The target is a bacterial PIN domain-containing protein.

Target sequence: MIILDSGGITKLAERSHEALALLKKLRELDSPLIVPTVVMVESLHGNSPKDANTLRFLRTCVVEEMLPATIATRAAELRRLSRHGSAVDAVVVAHAEPGGTVISTDRVDMARLADYARDVQVIDV

Starting minibinder sequence: MSIKELAKEVEESDPEDIAEILEKYAQSHKAEDWTINEKIIFLILLFKFLRLANKNGKHSKDGKFFYKMLYKVFK

Backbone model:
């Protein structure tokens, strides 16, 4: 499982020549990059022309529409153990558990949560 | 070495060493044997390489390396 936070989405959704070439290859793979809907709340301006690049990128992703109570409870535990207050970051890490990879731009804060998770790797871009 | 271990090595390396690390991995591991997730992680590491190269003054060889590796993974 490969899952994005809002920072990961921002970097991968850029309009650089290289980001567009990457996006084309991700579409050819039917990429299972996962985005929880709560991350979309952080990533979108909301019914704005500024969302165009992010929405184009999200079409190559799998949107995880469910936040089961078990994941929410685990996310709350990760927040308590790590003393990191971001509910969205904790949900991302809880979805990645076990064995998943989180793509982020804030490795330090995300890694604090991942340290208490089962086999979660963070890659910063 | 696994793709997860490759990502960790890239993280711990100076930007100027990342291209060699990625190339050695692609030479010693057949991309046709990679899972979809492994291919995606390698692509993300290539993208990270180029972002870091751009911040340090992009050279034409960095772009050539990016596309060389991109096509190698998907050929």
């Amino acid at each position: 499982m490969i899952i994005l936070d809002s920072g990961g989405i921002t970097k991968l959704a850029e309009r650089s020549h290289e980001a567009l070439a990457l996006l084309k290859k991700l579409r050819e793979l039917d990429s299972p990059l996962i985005v929880p809907t709560v991350v979309m709340v952080e990533s979108l301006h909301g019914n704005s022309p500024k969302d165009a690049n992010t929405l184009r990128f999200l079409r190559t992703c799998v949107v995880e529409e469910m936040l089961p109570a078990t994941i929410a409870t685990r996310a709350a535990e990760l927040r308590r153990l790590s003393r990191h207050g971001s509910a969205v970051d904790a949900v991302v890490v809880a979805h990645a558990e076990p064995g998943g990879t989180v793509i982020s731009t804030d490795r330090v804060d995300m890694a604090r949560l991942a340290d208490y998770a089962r086999d979660v790797q963070v890659i910063d871009v | 070495m696994s793709i997860k271990e490759l990502a960790k090595e890239v993280e711990e390396s100076d930007p100027e060493d990342i291209a060699e690390i990625l190339e050695k991995y692609a030479q010693s591991h057949k991309a046709e044997d990679w899972t979809i997730n492994e291919k995606i992680i390698f692509l993300i590491l290539l993208f990270k390489f180029l972002r870091l190269a751009n911040k340090n003054g992009k050279h034409s060889k960095d772009g050539k390396f990016f596309y060389k590796m991109l096509y190698k993974v998907f050929k």

All structures and binding effects described here come from computation rather than measurement.

## Trial 1: I41F

In the starting design, the first baseline, binder Ile41 packs against target Ile2. With I41F, predicted binding is much weaker. The phenylalanine lies against target Thr101, Gln121 and Ile123, while binder Lys4 loses its hydrogen bonds to Gly99 and Gln121. The ring probably crowds the binder's first helix away from this patch.

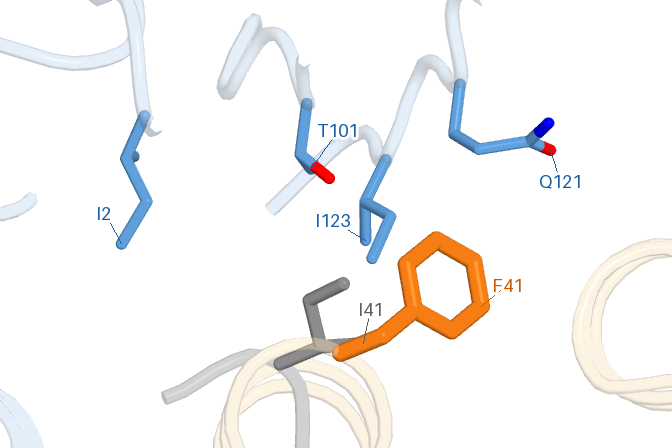
I41F beside target Ile2, Thr101, Gln121 and Ile123, with the old side chain gray, the new one orange and target residues blue. The close-ups each come from a single predicted structure, whose polar contacts are dashed; a bond that most other predictions lack is treated as absent in the text.

## Trial 2: F66Y

Binder Phe66 rests on target Glu18. The modelled interface improves with F66Y, which enters the baseline. Tyrosine keeps the packing and adds a hydrogen bond to the Glu18 backbone, which plausibly outweighs the contacts that binder Tyr67 loses with target His17.

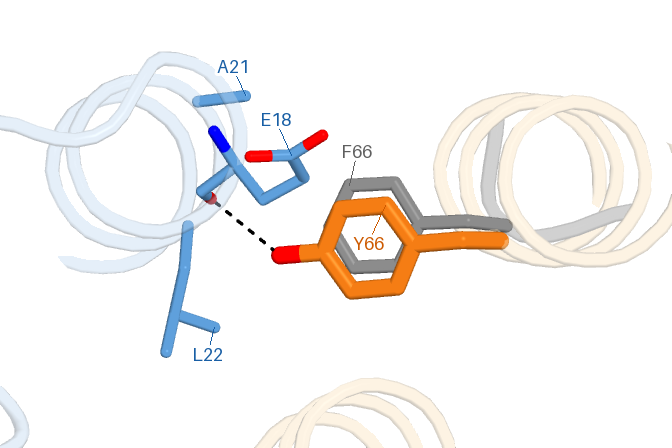
F66Y with target Glu18, Ala21 and Leu22.

## Trial 3: R51N+G63R+F74M

Binder Arg51 forms a salt bridge with target Glu14 but presses against the like-charged Lys11. Binder Gly63 has no steady contact, and Phe74 packs on target Lys25 and Leu29. The combination is predicted to strengthen binding and becomes the baseline. Met74 keeps the same partners, Arg63 grazes target Glu18, and Asn51 only brushes Lys11 and Val125. Relief of charge repulsion may help, although no replacement is tested alone.

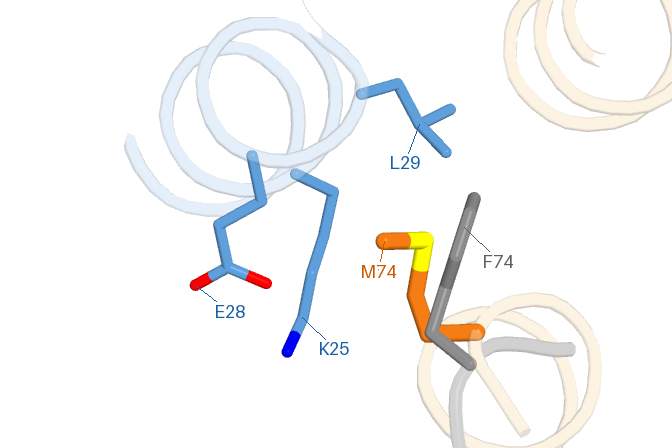
F74M with target Lys25, Glu28 and Leu29.

## Trial 4: K8H+L43Y+K48M

Binder Lys8 grazes target Gln121, Leu43 packs on Leu22, and Lys48 meets Val125 and holds Asp124 through a salt bridge and a hydrogen bond. Predicted binding is essentially unchanged, so the baseline stands. His8 makes no steady contact, Tyr43 turns to target Lys25 and Leu29, and Met48 lies on Ile123 and Val125. Hydrophobic packing may compensate for the lost polar bonds.

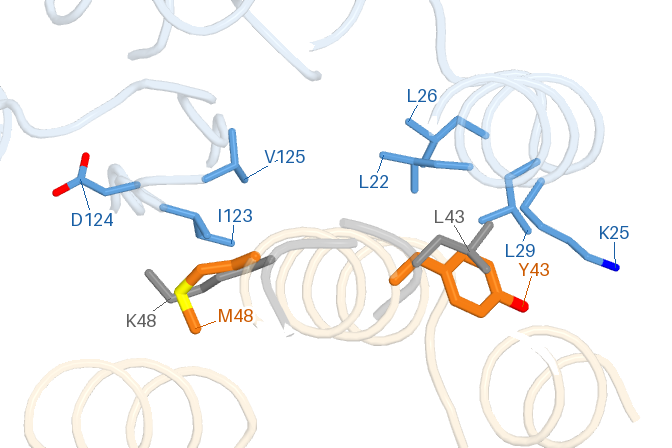
L43Y and K48M with target Leu22, Lys25, Leu29 and Ile123 to Val125.

## Trial 5: L45M+L50N+R63Y

Binder Leu45 packs on target Ile123, and Leu50 on Glu18, which binder Arg63 touches lightly. The modelled interface deteriorates sharply, and the set is discarded. Met45 hardly reaches Ile123, Asn50 and Tyr63 have no steady partners, and the binder shifts on the target. Losing both leucine contacts may loosen the binder's third helix.

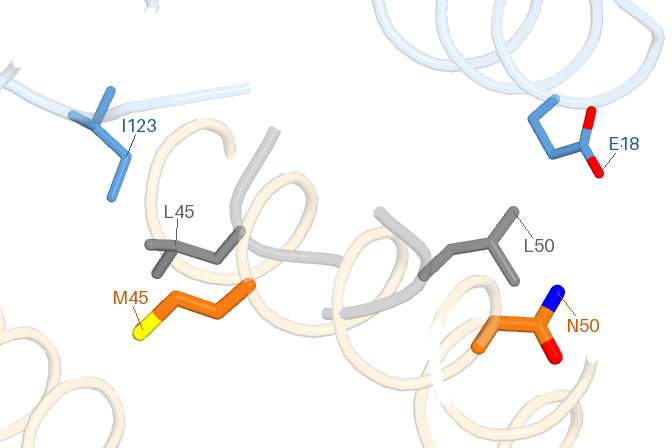
L45M and L50N with target Glu18 and Ile123.

## Trial 6: F47N+K48F+Y66Q

Binder Phe47 sits among target Lys11, Leu12, Ala19 and Leu22, while Lys48 bonds to Asp124 and Tyr66 to Glu18. Predicted binding is far weaker, and the baseline is kept. No reliable bound arrangement emerges, so new contacts cannot be described. A small polar asparagine seems poorly suited to the largely hydrophobic site of Phe47, but the other replacements may share responsibility.

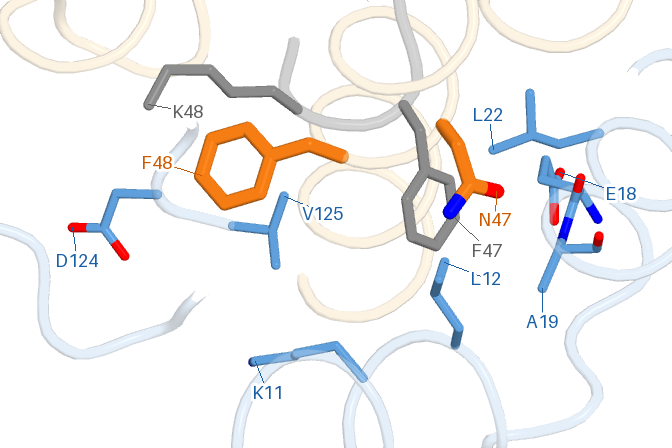
F47N and K48F with target Lys11, Leu12, Ala19, Leu22 and Asp124.

## Trial 7: K4L+I40T+N51I

Binder Lys4 bonds to target Gly99, Asp119 and Gln121, Ile40 packs on Ile2, Leu26 and Ser31, and Asn51 brushes Lys11 and Val125. These replacements leave predicted binding about level and are not adopted. Leu4 retains only packing on target Gln121, but Thr40 keeps its partners and adds a hydrogen bond to Ser31, and Ile51 packs on Val125. The gains and losses may cancel.

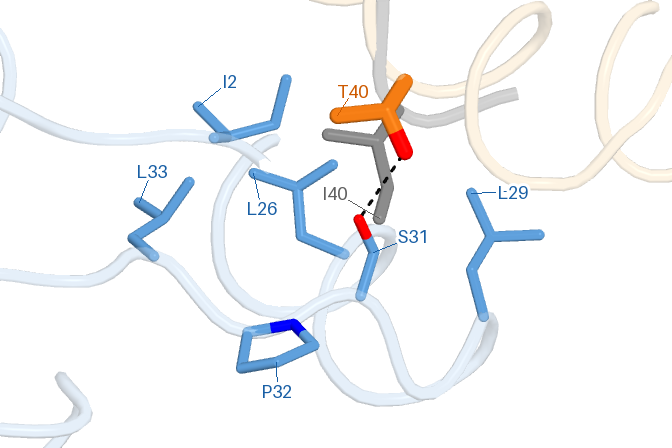
I40T with target Ile2, Leu26 and Ser31.

## Trial 8: N54K

Binder Asn54 has no steady target contact. N54K makes little difference to the modelled interface, and the baseline stays. The lysine does form a salt bridge with target Glu18, but an exposed ion pair may barely repay the cost of displacing water.

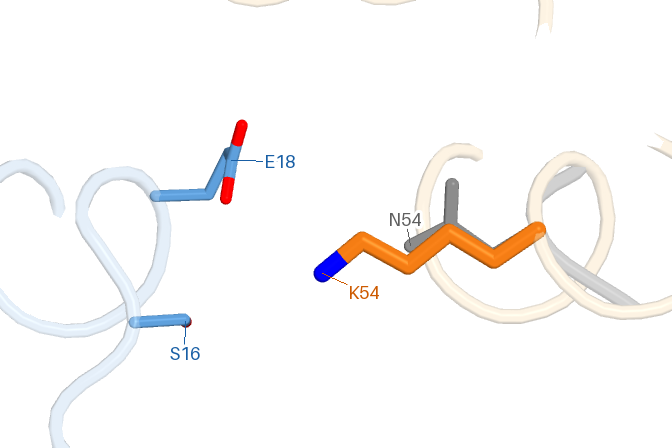
N54K with target Ser16 and Glu18.

## Trial 9: K4E+I40V+R63Y

Binder Lys4 pairs with target Asp119 and hydrogen-bonds to Gly99 and Gln121, Ile40 contacts Ile2, Leu26 and Ser31, and Arg63 grazes Glu18. The set is predicted to weaken binding and is dropped. Glu4 loses the polar bonds and Val40 loses target Ser31, although Tyr63 packs on Glu18. Since leucine also gave up those bonds in a tolerated set, a negative charge near target Asp119 or the smaller valine may be the cause.

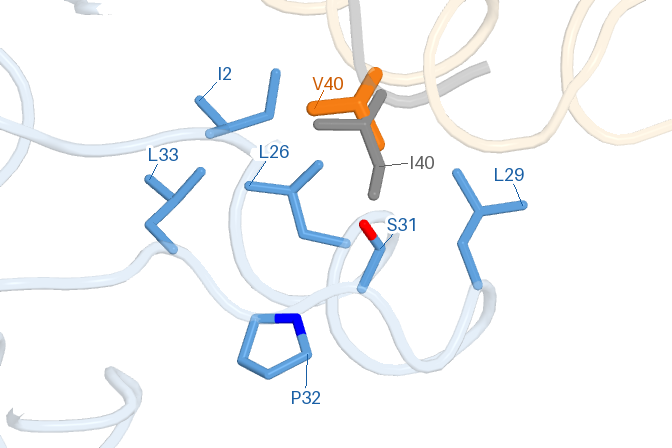
I40V with target Ile2, Leu26 and Ser31.

## Trial 10: L43W+Y67N+Y71E

Binder Leu43, Tyr67 and Tyr71 pack on target Leu22, Glu18 and Lys25, respectively. With all three replaced, the modelled interface deteriorates greatly, and the baseline is retained. Trp43 reaches target Leu12, Ala19 and Leu22, but Asn67 and Glu71 make no steady contact. Loss of the tyrosine rings, crowding by tryptophan, or both could explain this.

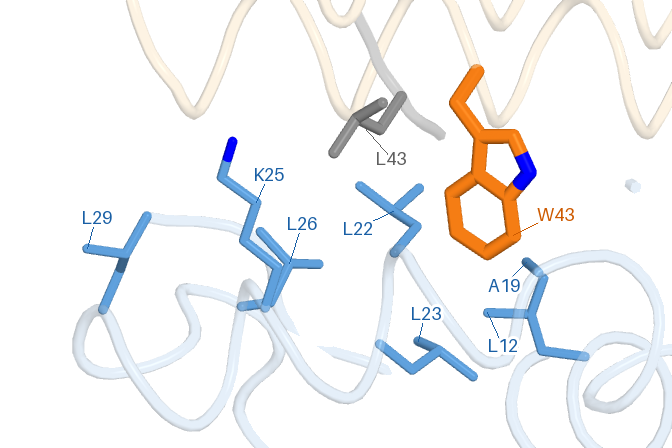
L43W with target Leu12, Ala19 and Leu22.

## Trial 11: K39Y+L43F+R63L

Binder Lys39 lies on target Leu29, Leu43 lies on Leu22, and Arg63 skims Glu18. Predicted binding is weaker, so none is kept. Tyr39 stays on target Leu29, Phe43 moves to Lys25 and Leu29, and Leu63 packs on Glu18. Tyrosine made the same move at position 43 without a net penalty, so the contacts offer no clear explanation.

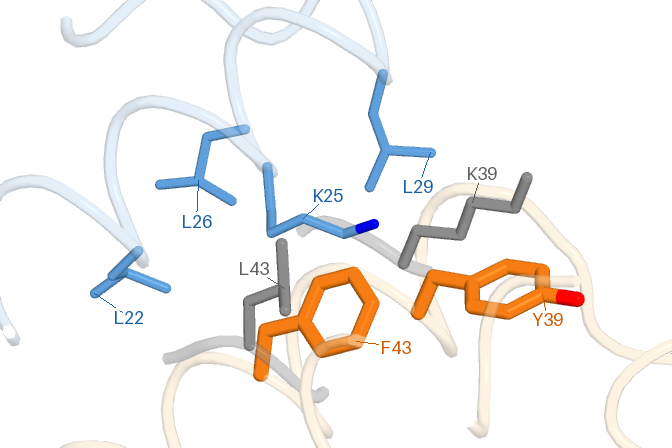
L43F and K39Y with target Leu22, Lys25 and Leu29.

## Trial 12: K4T+I41L+F47M

Binder Lys4 bonds to target Gly99, Asp119 and Gln121, Ile41 lightly touches Ile2, Thr101 and Ile123, and Phe47 contacts Lys11, Leu12, Ala19 and Leu22. This combination is predicted to weaken binding markedly and is set aside. Thr4 loses the polar bonds, Leu41 packs on target Ile2 and Thr101, and Met47 gains Val125 but gives up Lys11 and Leu12. Methionine may fill this site less well than a ring, though its effect is not isolated.

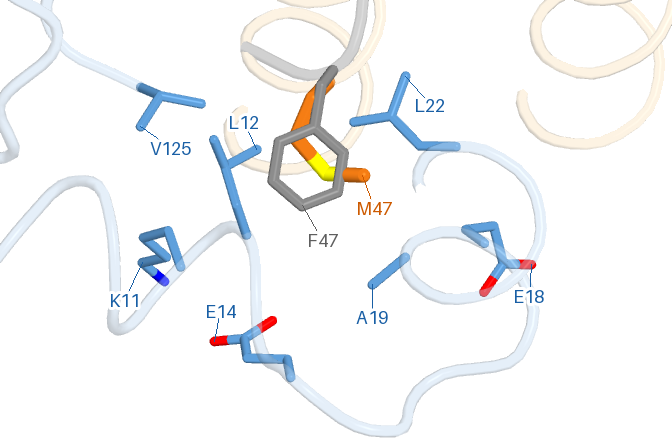
F47M with target Lys11, Leu12, Ala19, Leu22 and Val125.

## Trial 13: E11D+L50I+N51A

Binder Glu11 forms a salt bridge with target Arg107, Leu50 packs on Glu18, and Asn51 grazes Lys11 and Val125. Predicted binding is stronger, making this the new baseline. Asp11 keeps the bridge despite lying near the like-charged target Asp124, Ile50 stays on Glu18, and Ala51 hardly touches Lys11. Binder Phe47 gains contact with target Glu18 and Val125, so the replacements may together let its ring settle more snugly.

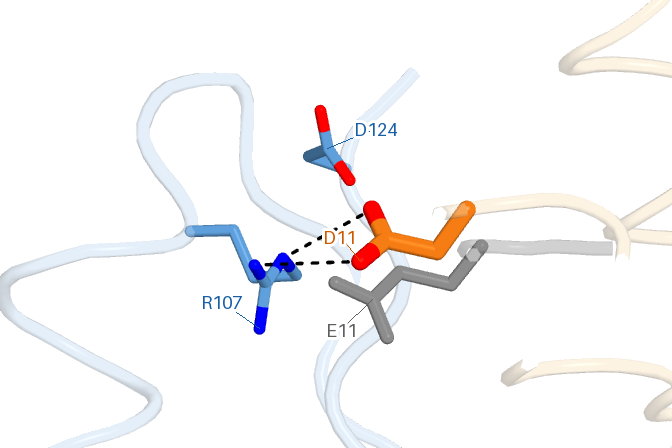
E11D with target Arg107 and Asp124.

## Trial 14: A7I

Binder Ala7 makes only glancing contact with target Gln121. The modelled interface is no better or worse to any clear degree with A7I, which is not carried forward. Isoleucine packs on target Gln121 and Ile123, suggesting that there is room for it but little to gain.

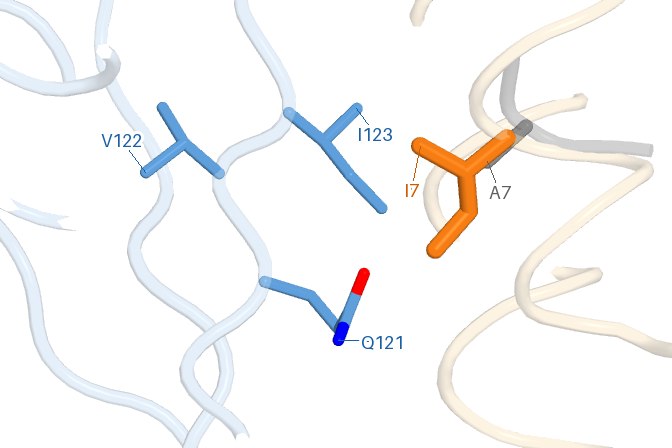
A7I with target Gln121, Val122 and Ile123.

## Trial 15: N37Q+K39F+L43W

Binder Asn37 brushes target Gly99 and Thr101, Lys39 packs on Leu29, and Leu43 now rests on Lys25. Predicted binding becomes much weaker, leaving the baseline in place. Gln37 hydrogen-bonds to the target Met1 backbone and packs on Ile2, Phe39 has no steady partner, and Trp43 meets Ala21, Leu22 and Lys25. Binder Ile40, Ile44 and Phe47 all lose contacts, perhaps because the bulky tryptophan props their helix away from the target.

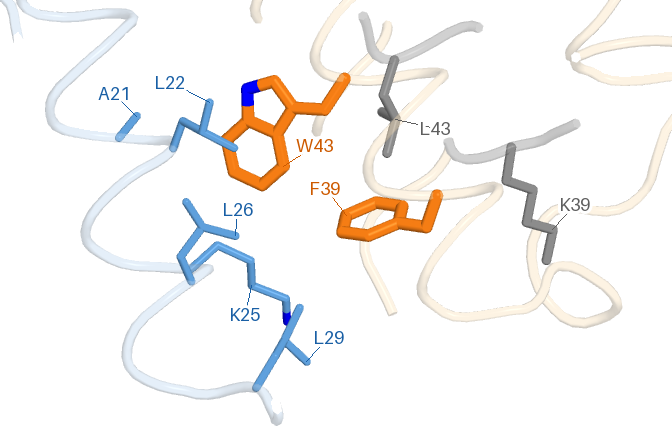
L43W and K39F with target Ala21, Leu22, Lys25 and Leu29.

## Trial 16: D11R

Binder Asp11 pairs with target Arg107 and lies close to Asp124. Reversing its charge leaves predicted binding roughly the same, and aspartate remains. Arg11 still packs on target Arg107 despite their like charges, which suggests that the salt bridge contributes little overall.

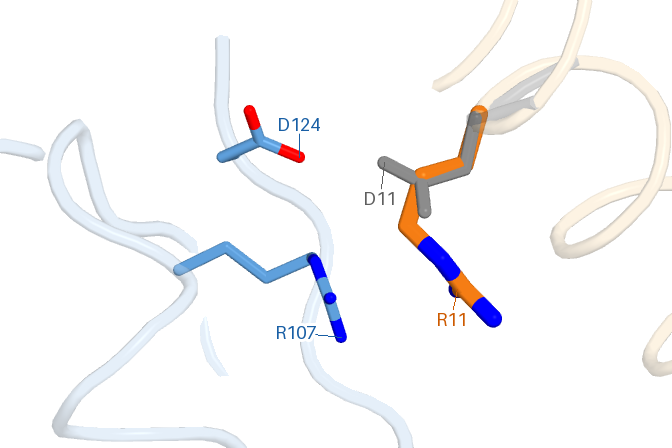
D11R with target Arg107 and Asp124.

## Trial 17: D11L+L43M+Y67F

Binder Asp11 bridges to target Arg107, Leu43 packs on Lys25, and Tyr67 lies on Ala21 and hydrogen-bonds to the His17 backbone. The modelled interface holds steady, as does the baseline. Leu11 packs on target Arg107 and Ile123, Met43 on Leu22 and Lys25, and Phe67 on His17, Glu18 and Ala21. Broader packing may offset the missing polar bonds.

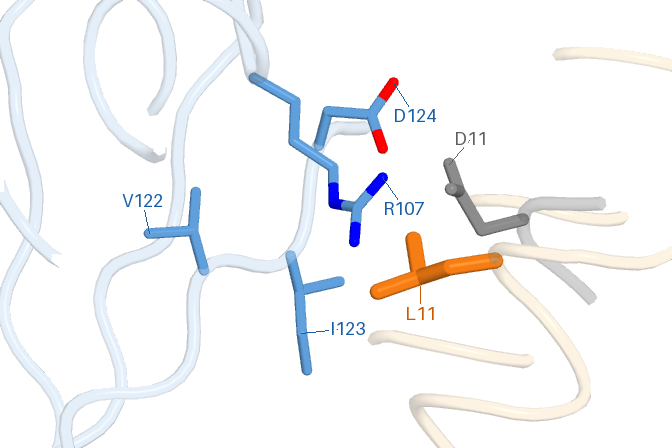
D11L with target Arg107, Ile123 and Asp124.

## The final design

The best design is that of trial 13, which differs from the start by E11D+L50I+R51A+G63R+F66Y+F74M. Its predicted binding is far stronger than the starting design's, and its interface is modelled with confidence.

Final sequence: MSIKELAKEVDESDPEDIAEILEKYAQSHKAEDWTINEKIIFLILLFKFIALANKNGKHSKDRKFYYKMLYKVMK

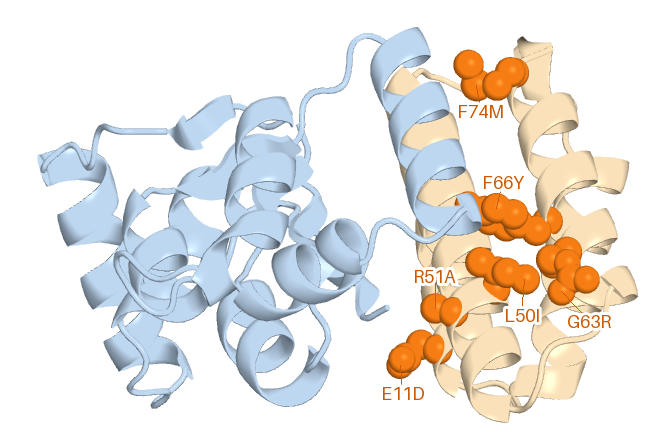
The final complex, with the target pale blue, the binder pale orange and side chains that differ from the start as orange spheres.

## What this target wants from a binder

The predictions favor a hydrophobic core on the binder's third helix: Ile40 against target Ile2 and Leu26, Ile44 and Leu45 against Ile123, and the Phe47 ring among Leu12, Ala19 and Leu22. On the fourth helix, they favor tyrosine at 66 for its hydrogen bond to the target Glu18 backbone, and appear to favor a ring at 67. Binder position 50 seems to suit an aliphatic side chain, and 51 an uncharged one beside target Lys11. Binder Lys4, Asp11 and Lys48 complement target Asp119, Arg107 and Asp124, but each salt bridge is dispensable in some variant, and an extra one from position 54 brings no predicted gain.

The predictions argue most directly against phenylalanine at binder position 41. With less certainty, because these replacements come in combinations, they also disfavor tryptophan at 43, an acidic residue at 4, removal of the ring at 47, and polar residues in place of Leu50 or of Tyr67 and Tyr71.